The binder covers a surface of a VOC domain-containing protein from a Chloroflexota bacterium, made up of an exposed strand edge, a neighboring aromatic patch and the surrounding loops.

Target sequence: MIKAVSALRLAVADVERSLNFYKQLGFQEIPGDGPAREVRSNWFRIRLEKRESERGSTGLRVCISVDDVDDYAKHLKSKRIRISREAAGKSEELVIADPDGYSLLFFATKGIAQKGEASHRPRS

Starting design, a 91-residue minibinder: SNVKYSITMLSESEENGRPMVMVSFTASEDRVDEIEERIERLNDEAKERGADAGLKVRIEVDGKIISQFGVEFKNEDTMLDFVSEVVEVLQ

Strand 3 of the binder pairs with the target, backbone to backbone, from target G59 to S65. Binder M20, M22, L55, V57 and Q68 gather around target W43, and helix 1 reaches the target's T109 loop. Every structure and outcome here is computed; none is measured. Each round mutates the running best, initially the starting design, and is compared with it.

## Round 1: G54L

Binder G54, in strand 3, only grazes target N42. G54L is predicted to be unfavorable for binding. The variant has no reliable placement on the target. Adding a side chain may disturb the local fit in this design, but the glycine's faint contact explains little.

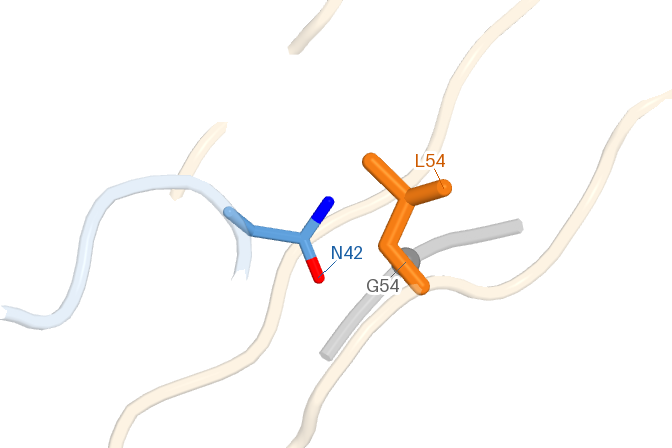
G54L beside target N42, with the old side chain gray, the new one orange and target residues blue. These views use one predicted model apiece and draw its polar contacts as dashes; a bond that most other predictions lack is treated as absent in the text.

## Round 2: L55I+I59V

In strand 3, binder L55 rests against target N42 and W43, with a backbone hydrogen bond to W43, while binder I59 meets target V5 and V62. For this binder, L55I+I59V is expected to hinder binding. No dependable complex emerges. Isoleucine branches closer to the backbone than leucine, and valine is shorter than isoleucine, so either could loosen the hydrophobic fit.

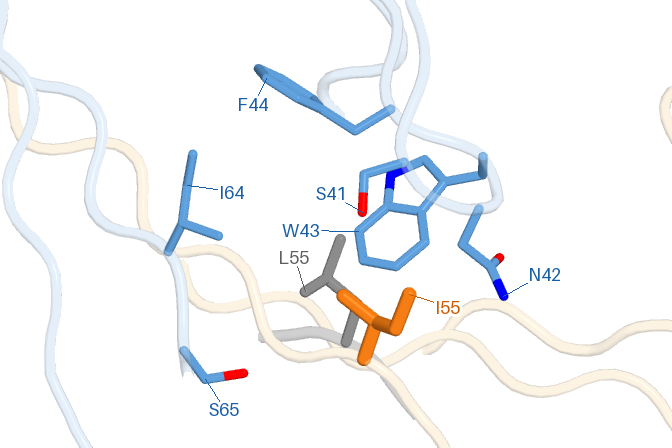
L55I among target S41, N42, W43, F44, I64 and S65.

## Round 3: G54A

Binder G54, at the fringe of target N42, now gains just a methyl group. There is reason to expect that G54A makes binding weaker. The binder's position again becomes uncertain. Glycine's flexibility may help in the starting design, though the contacts cannot confirm this.

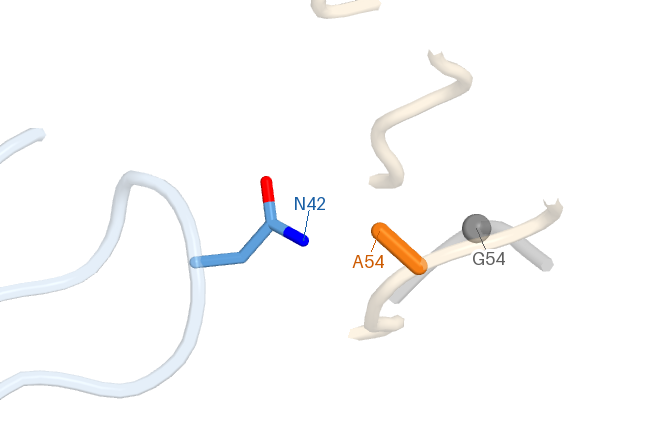
G54A beside target N42.

## Round 4: E36D+D44R

In helix 1, binder E36 brushes target F107 and T109, and binder D44 has no lasting target contact. E36D+D44R is predicted to be unfavorable for binding. The model finds no convincing arrangement. One mutation shortens an acid and the other reverses a charge, but such sparse contacts single out neither.

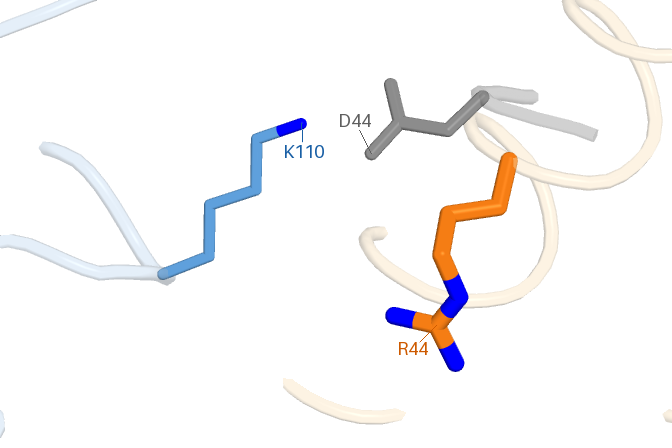
D44R near target K110, with the variant laid onto the earlier design's pose.

## Round 5: Y5N+S6Q

In strand 1, binder Y5 makes no regular target contact, and binder S6 skims target I2 and K3. For this binder, Y5N+S6Q is modelled as roughly binding-neutral. Neither new residue engages the target, and binder E40 loses its hydrogen bond to target T109. These positions probably contribute little to the interface. The starting design remains the running best.

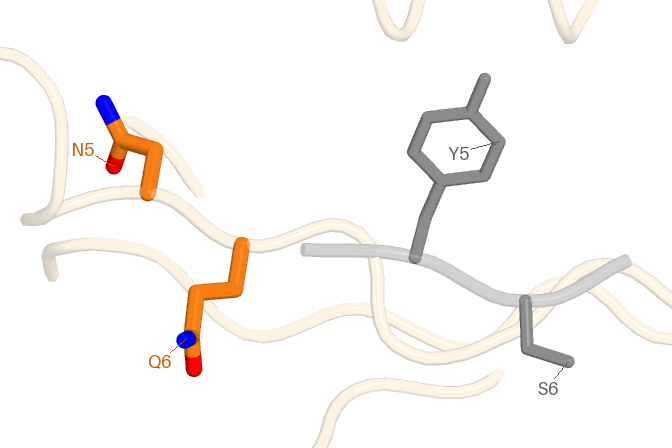
Y5N and S6Q, with the old binder laid onto the new pose and no target residue close enough to draw.

## Round 6: I59V+E60R

Binder I59 contacts target V5 and V62, while binder E60 pairs with the backbone of target R61 and lies against that residue. There is reason to expect that I59V+E60R weakens binding. No trustworthy pose results. Arginine facing target R61 could be repelled, but I59V also appeared in round 2, so lost hydrophobic bulk is just as plausible.

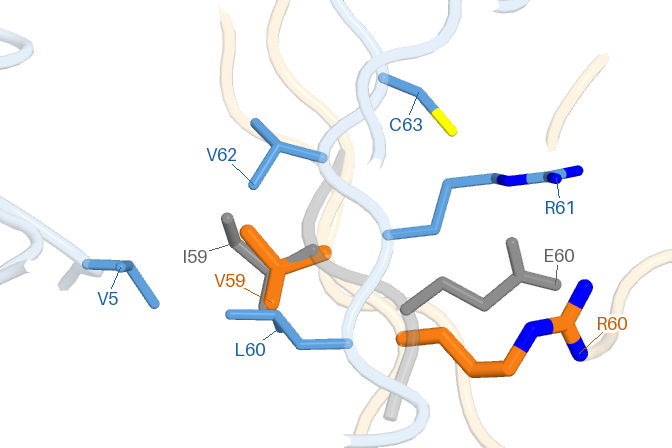
I59V and E60R beside target V5, L60, R61, V62 and C63.

## Round 7: K56Q

Binder K56, in strand 3, hydrogen-bonds through its backbone to target S65, leans on S65 and F107, and hydrogen-bonds to T109. K56Q is predicted to be favorable for binding and joins the running best.

Glutamine keeps the backbone bonds and the F107 contact, but not the T109 bond. Binder E37 now meets target K110, binder V61 meets target L60, and binder E40 trades its hydrogen bond to target T109 for packing. A neutral side chain may be easier to bury beside an aromatic ring than a charged one.

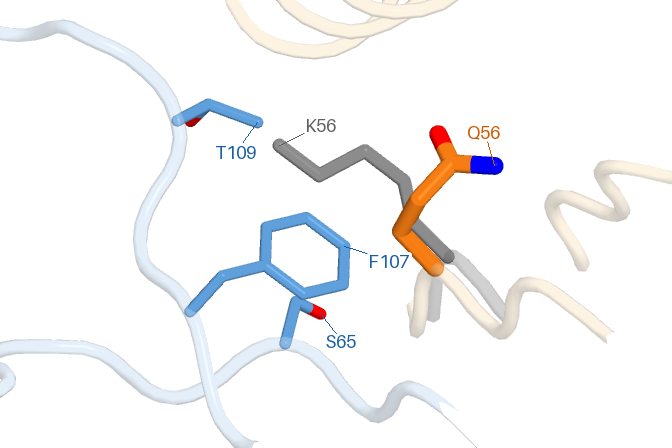
K56Q with target S65, F107 and T109.

## Round 8: I7K

Binder I7, in strand 1, has no persistent target contact. For this binder, I7K is expected to help binding, and it is carried forward.

The lysine sits near target K3, a like charge, so direct attraction does not explain the gain. The pose shifts: binder E40 replaces E37 against target K110, binder N43 reaches target I112, and binder I66 reaches target V5. The benefit may come from this repositioning.

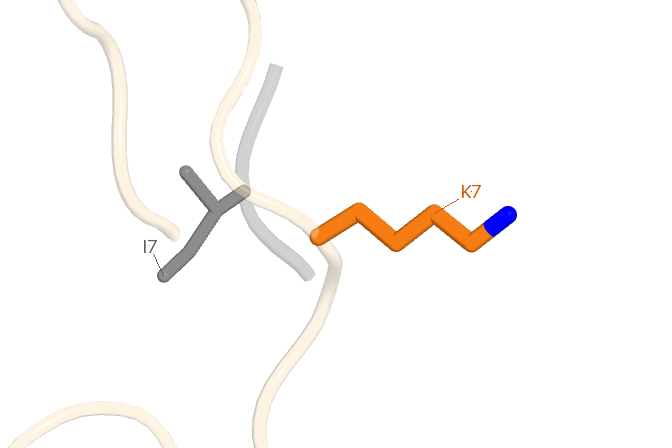
I7K, with no target residue close enough to draw.

## Round 9: A53P

Binder A53, in strand 3, lightly touches target I112. There is reason to expect that A53P makes binding neither stronger nor weaker, and the running best stands. Proline just grazes target D67. Binder E14 regains a salt bridge with target R45, while binder N43 leaves target I112, changes that may offset each other.

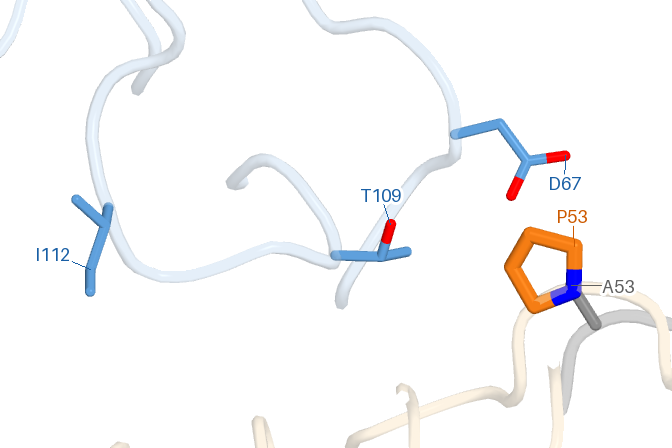
A53P near target D67, T109 and I112.

## Round 10: S11P+V61L

Binder S11 lies in a loop with no consistent target contact, and binder V61, in strand 3, sits against target L60. S11P+V61L is predicted to be favorable for binding, and both mutations are kept.

Leucine still meets target L60, and proline stays clear of the target. The pose moves, and binder E40 and N43 lose their packing on target K110 and I112. Leucine may fill the space better, or proline may stiffen its loop; this round cannot separate the two.

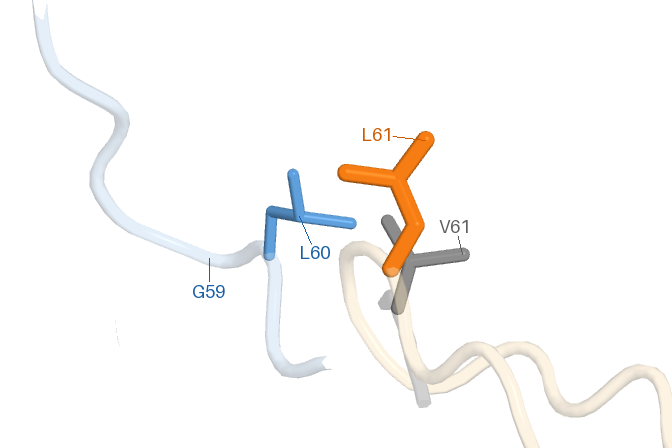
V61L beside target G59 and L60.

## Round 11: D44R+G54L

Binder D44 still lacks a steady target partner, and binder G54 hardly touches target N42. For this binder, D44R+G54L is expected to help binding, and the pair enters the running best.

In a shifted pose, binder L54 lies against target N42 and makes a backbone hydrogen bond to it, while binder R44 only brushes target G111. Binder E40 and N43 engage target K110, and binder Q56 hydrogen-bonds to target T109. Binder L55 loses its backbone bond to target W43, and binder S6 leaves target K3.

Both mutations appeared in variants that fared worse, in rounds 1 and 4. Their effect seems to depend on each other or on the intervening mutations.

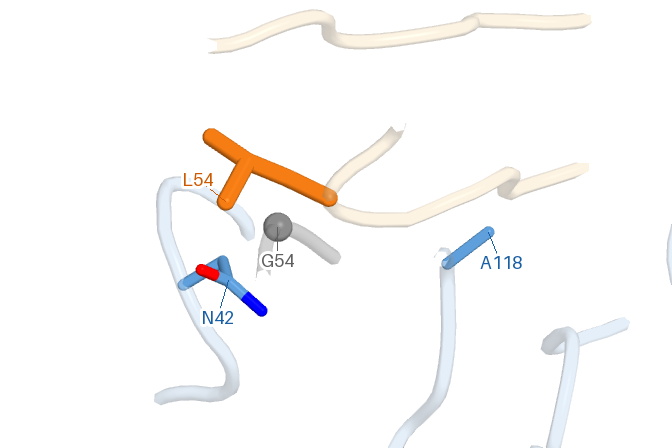
G54L with target N42 and A118.

## Round 12: K47G+E60H

Binder K47, in helix 1, skims target G111 and I112. Binder E60 pairs with the backbone of target R61 and rests on R61 and C63. There is reason to expect that K47G+E60H makes binding much weaker.

Histidine keeps the backbone pairing but loses the packing, and glycine remains peripheral. The pose shifts, bringing new contacts with target A4, W43 and K115 but breaking binder E15's salt bridge to target R40 and the hydrogen bonds gained by binder L54 and Q56. Removing an acid beside target R61 may be costly, and glycine may also destabilize the helix.

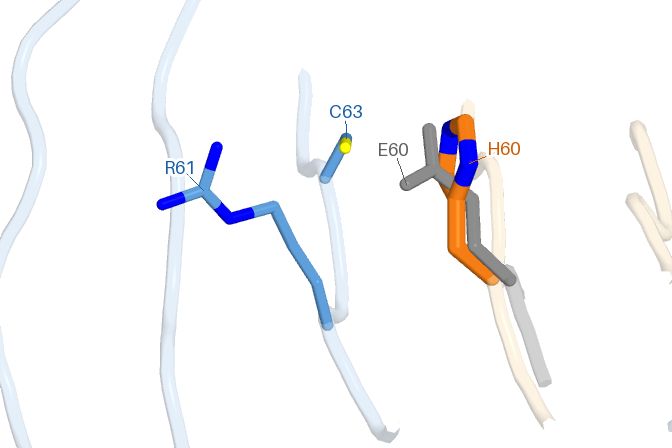
E60H beside target R61 and C63.

## Round 13: M22F+Q68M

Binder M22, in strand 2, contacts target A4 and W43, and binder Q68, in strand 4, also meets W43. M22F+Q68M is predicted to be unfavorable for binding.

Both new residues still touch target W43, and phenylalanine reaches V5 instead of A4. Binder L55 recovers its backbone bond to W43, but the salt bridge to target R40 and hydrogen bonds to target N42 and K110 disappear. Reshaping this cluster may pull the surrounding polar contacts out of line.

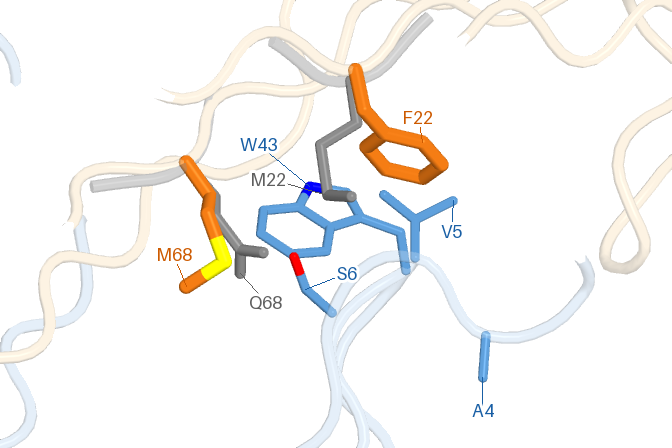
M22F and Q68M around target A4, V5, S6 and W43.

## Round 14: E12D

Binder E12 occupies a loop and holds no stable target contact. For this binder, E12D is expected to hinder binding. Aspartate has no steady contact either, yet binder I59 leaves target F44, and binder L54 loses its backbone bond to target N42 as L55 regains one to target W43. The effect is presumably indirect.

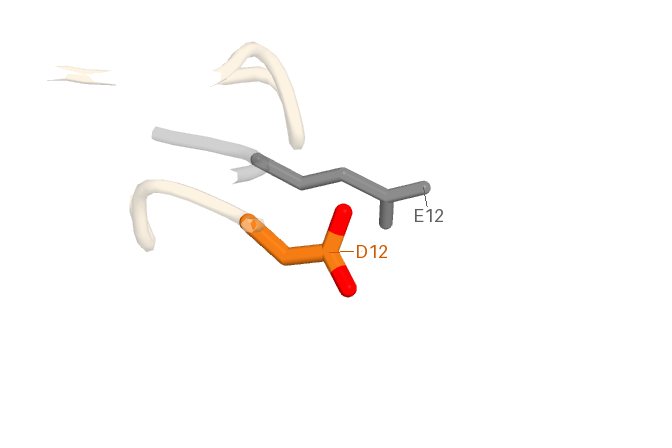
E12D, with no target residue near enough to be shown.

## Round 15: R58G+E60S

In strand 3, binder R58 pairs with and lies against target C63, while binder E60 pairs with target R61 and touches both. There is reason to expect that R58G+E60S makes binding far weaker. The variant has no credible docked position. Both mutations strip side-chain bulk from the paired strand, and glycine favors strands poorly, so the pairing itself may suffer.

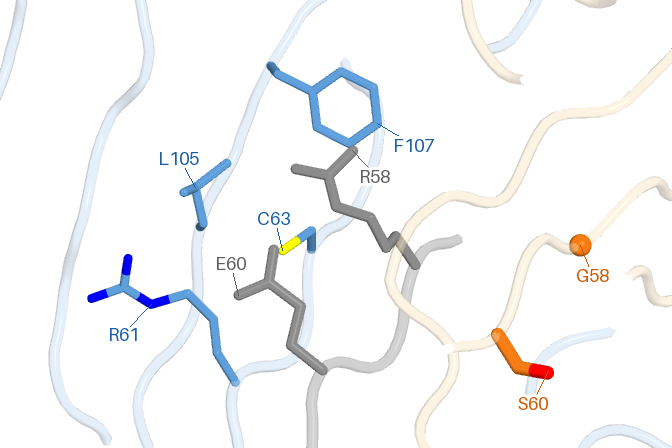
R58G and E60S near target R61, C63, L105 and F107, with the variant laid onto the earlier design's pose.

## Round 16: E40D+N43L

In helix 1, binder E40 rests on target K110 and G111, and binder N43 hydrogen-bonds to the backbone of K110. E40D+N43L is predicted to be unfavorable for binding.

Aspartate keeps the K110 contact and hydrogen-bonds to the backbone of target G111. Leucine leans on G111, but its side chain cannot replace asparagine's hydrogen bond. Packing appears at target A4, W43 and I112, while polar links to target R40, N42 and T109 vanish, apparently a poor exchange.

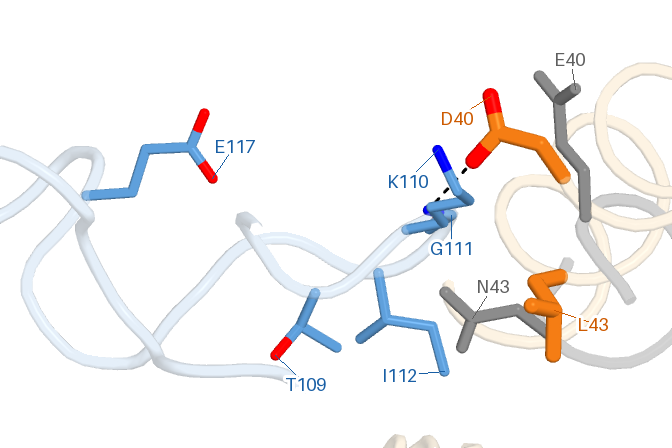
E40D and N43L beside target T109, K110, G111, I112 and E117.

The best design overall is that of round 11, carrying I7K+S11P+D44R+G54L+K56Q+V61L. Its modelled interface is confident, and its predicted binding is far better than the starting design's.

Final sequence: SNVKYSKTMLPESEENGRPMVMVSFTASEDRVDEIEERIERLNREAKERGADALLQVRIELDGKIISQFGVEFKNEDTMLDFVSEVVEVLQ

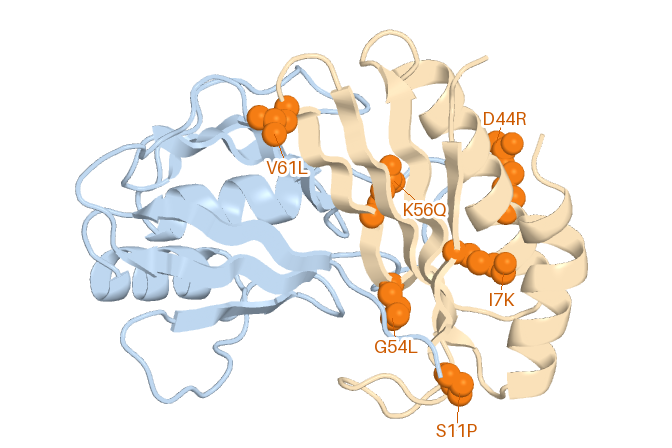
The whole final complex, with the target pale blue, the binder pale orange and the side chains that differ from the start as orange spheres.

The predictions favor a binder strand paired along the target's edge, with binder Q56, R58, E60 and D62 bonded to the backbones of target S65, C63, R61 and G59. Neutral glutamine is preferred to lysine at binder position 56, beside target F107. Hydrophobic binder M20, M22, L55, V57 and I59, together with Q68, cover target W43, F44 and V62, while binder L61 meets target L60. Around this core, binder E14 and E15 supply acids for target R45 and R40, and binder E40 and N43 hold the target's K110 loop. Leucine at binder position 54 suits target N42, but only in the later design, alongside D44R.

The predictions argue against trimming binder positions 58 to 60, replacing the acid facing target R61, reshaping the cluster around target W43, or trading polar contacts for extra packing. Those warnings come from paired mutations, so the share of any single residue remains uncertain.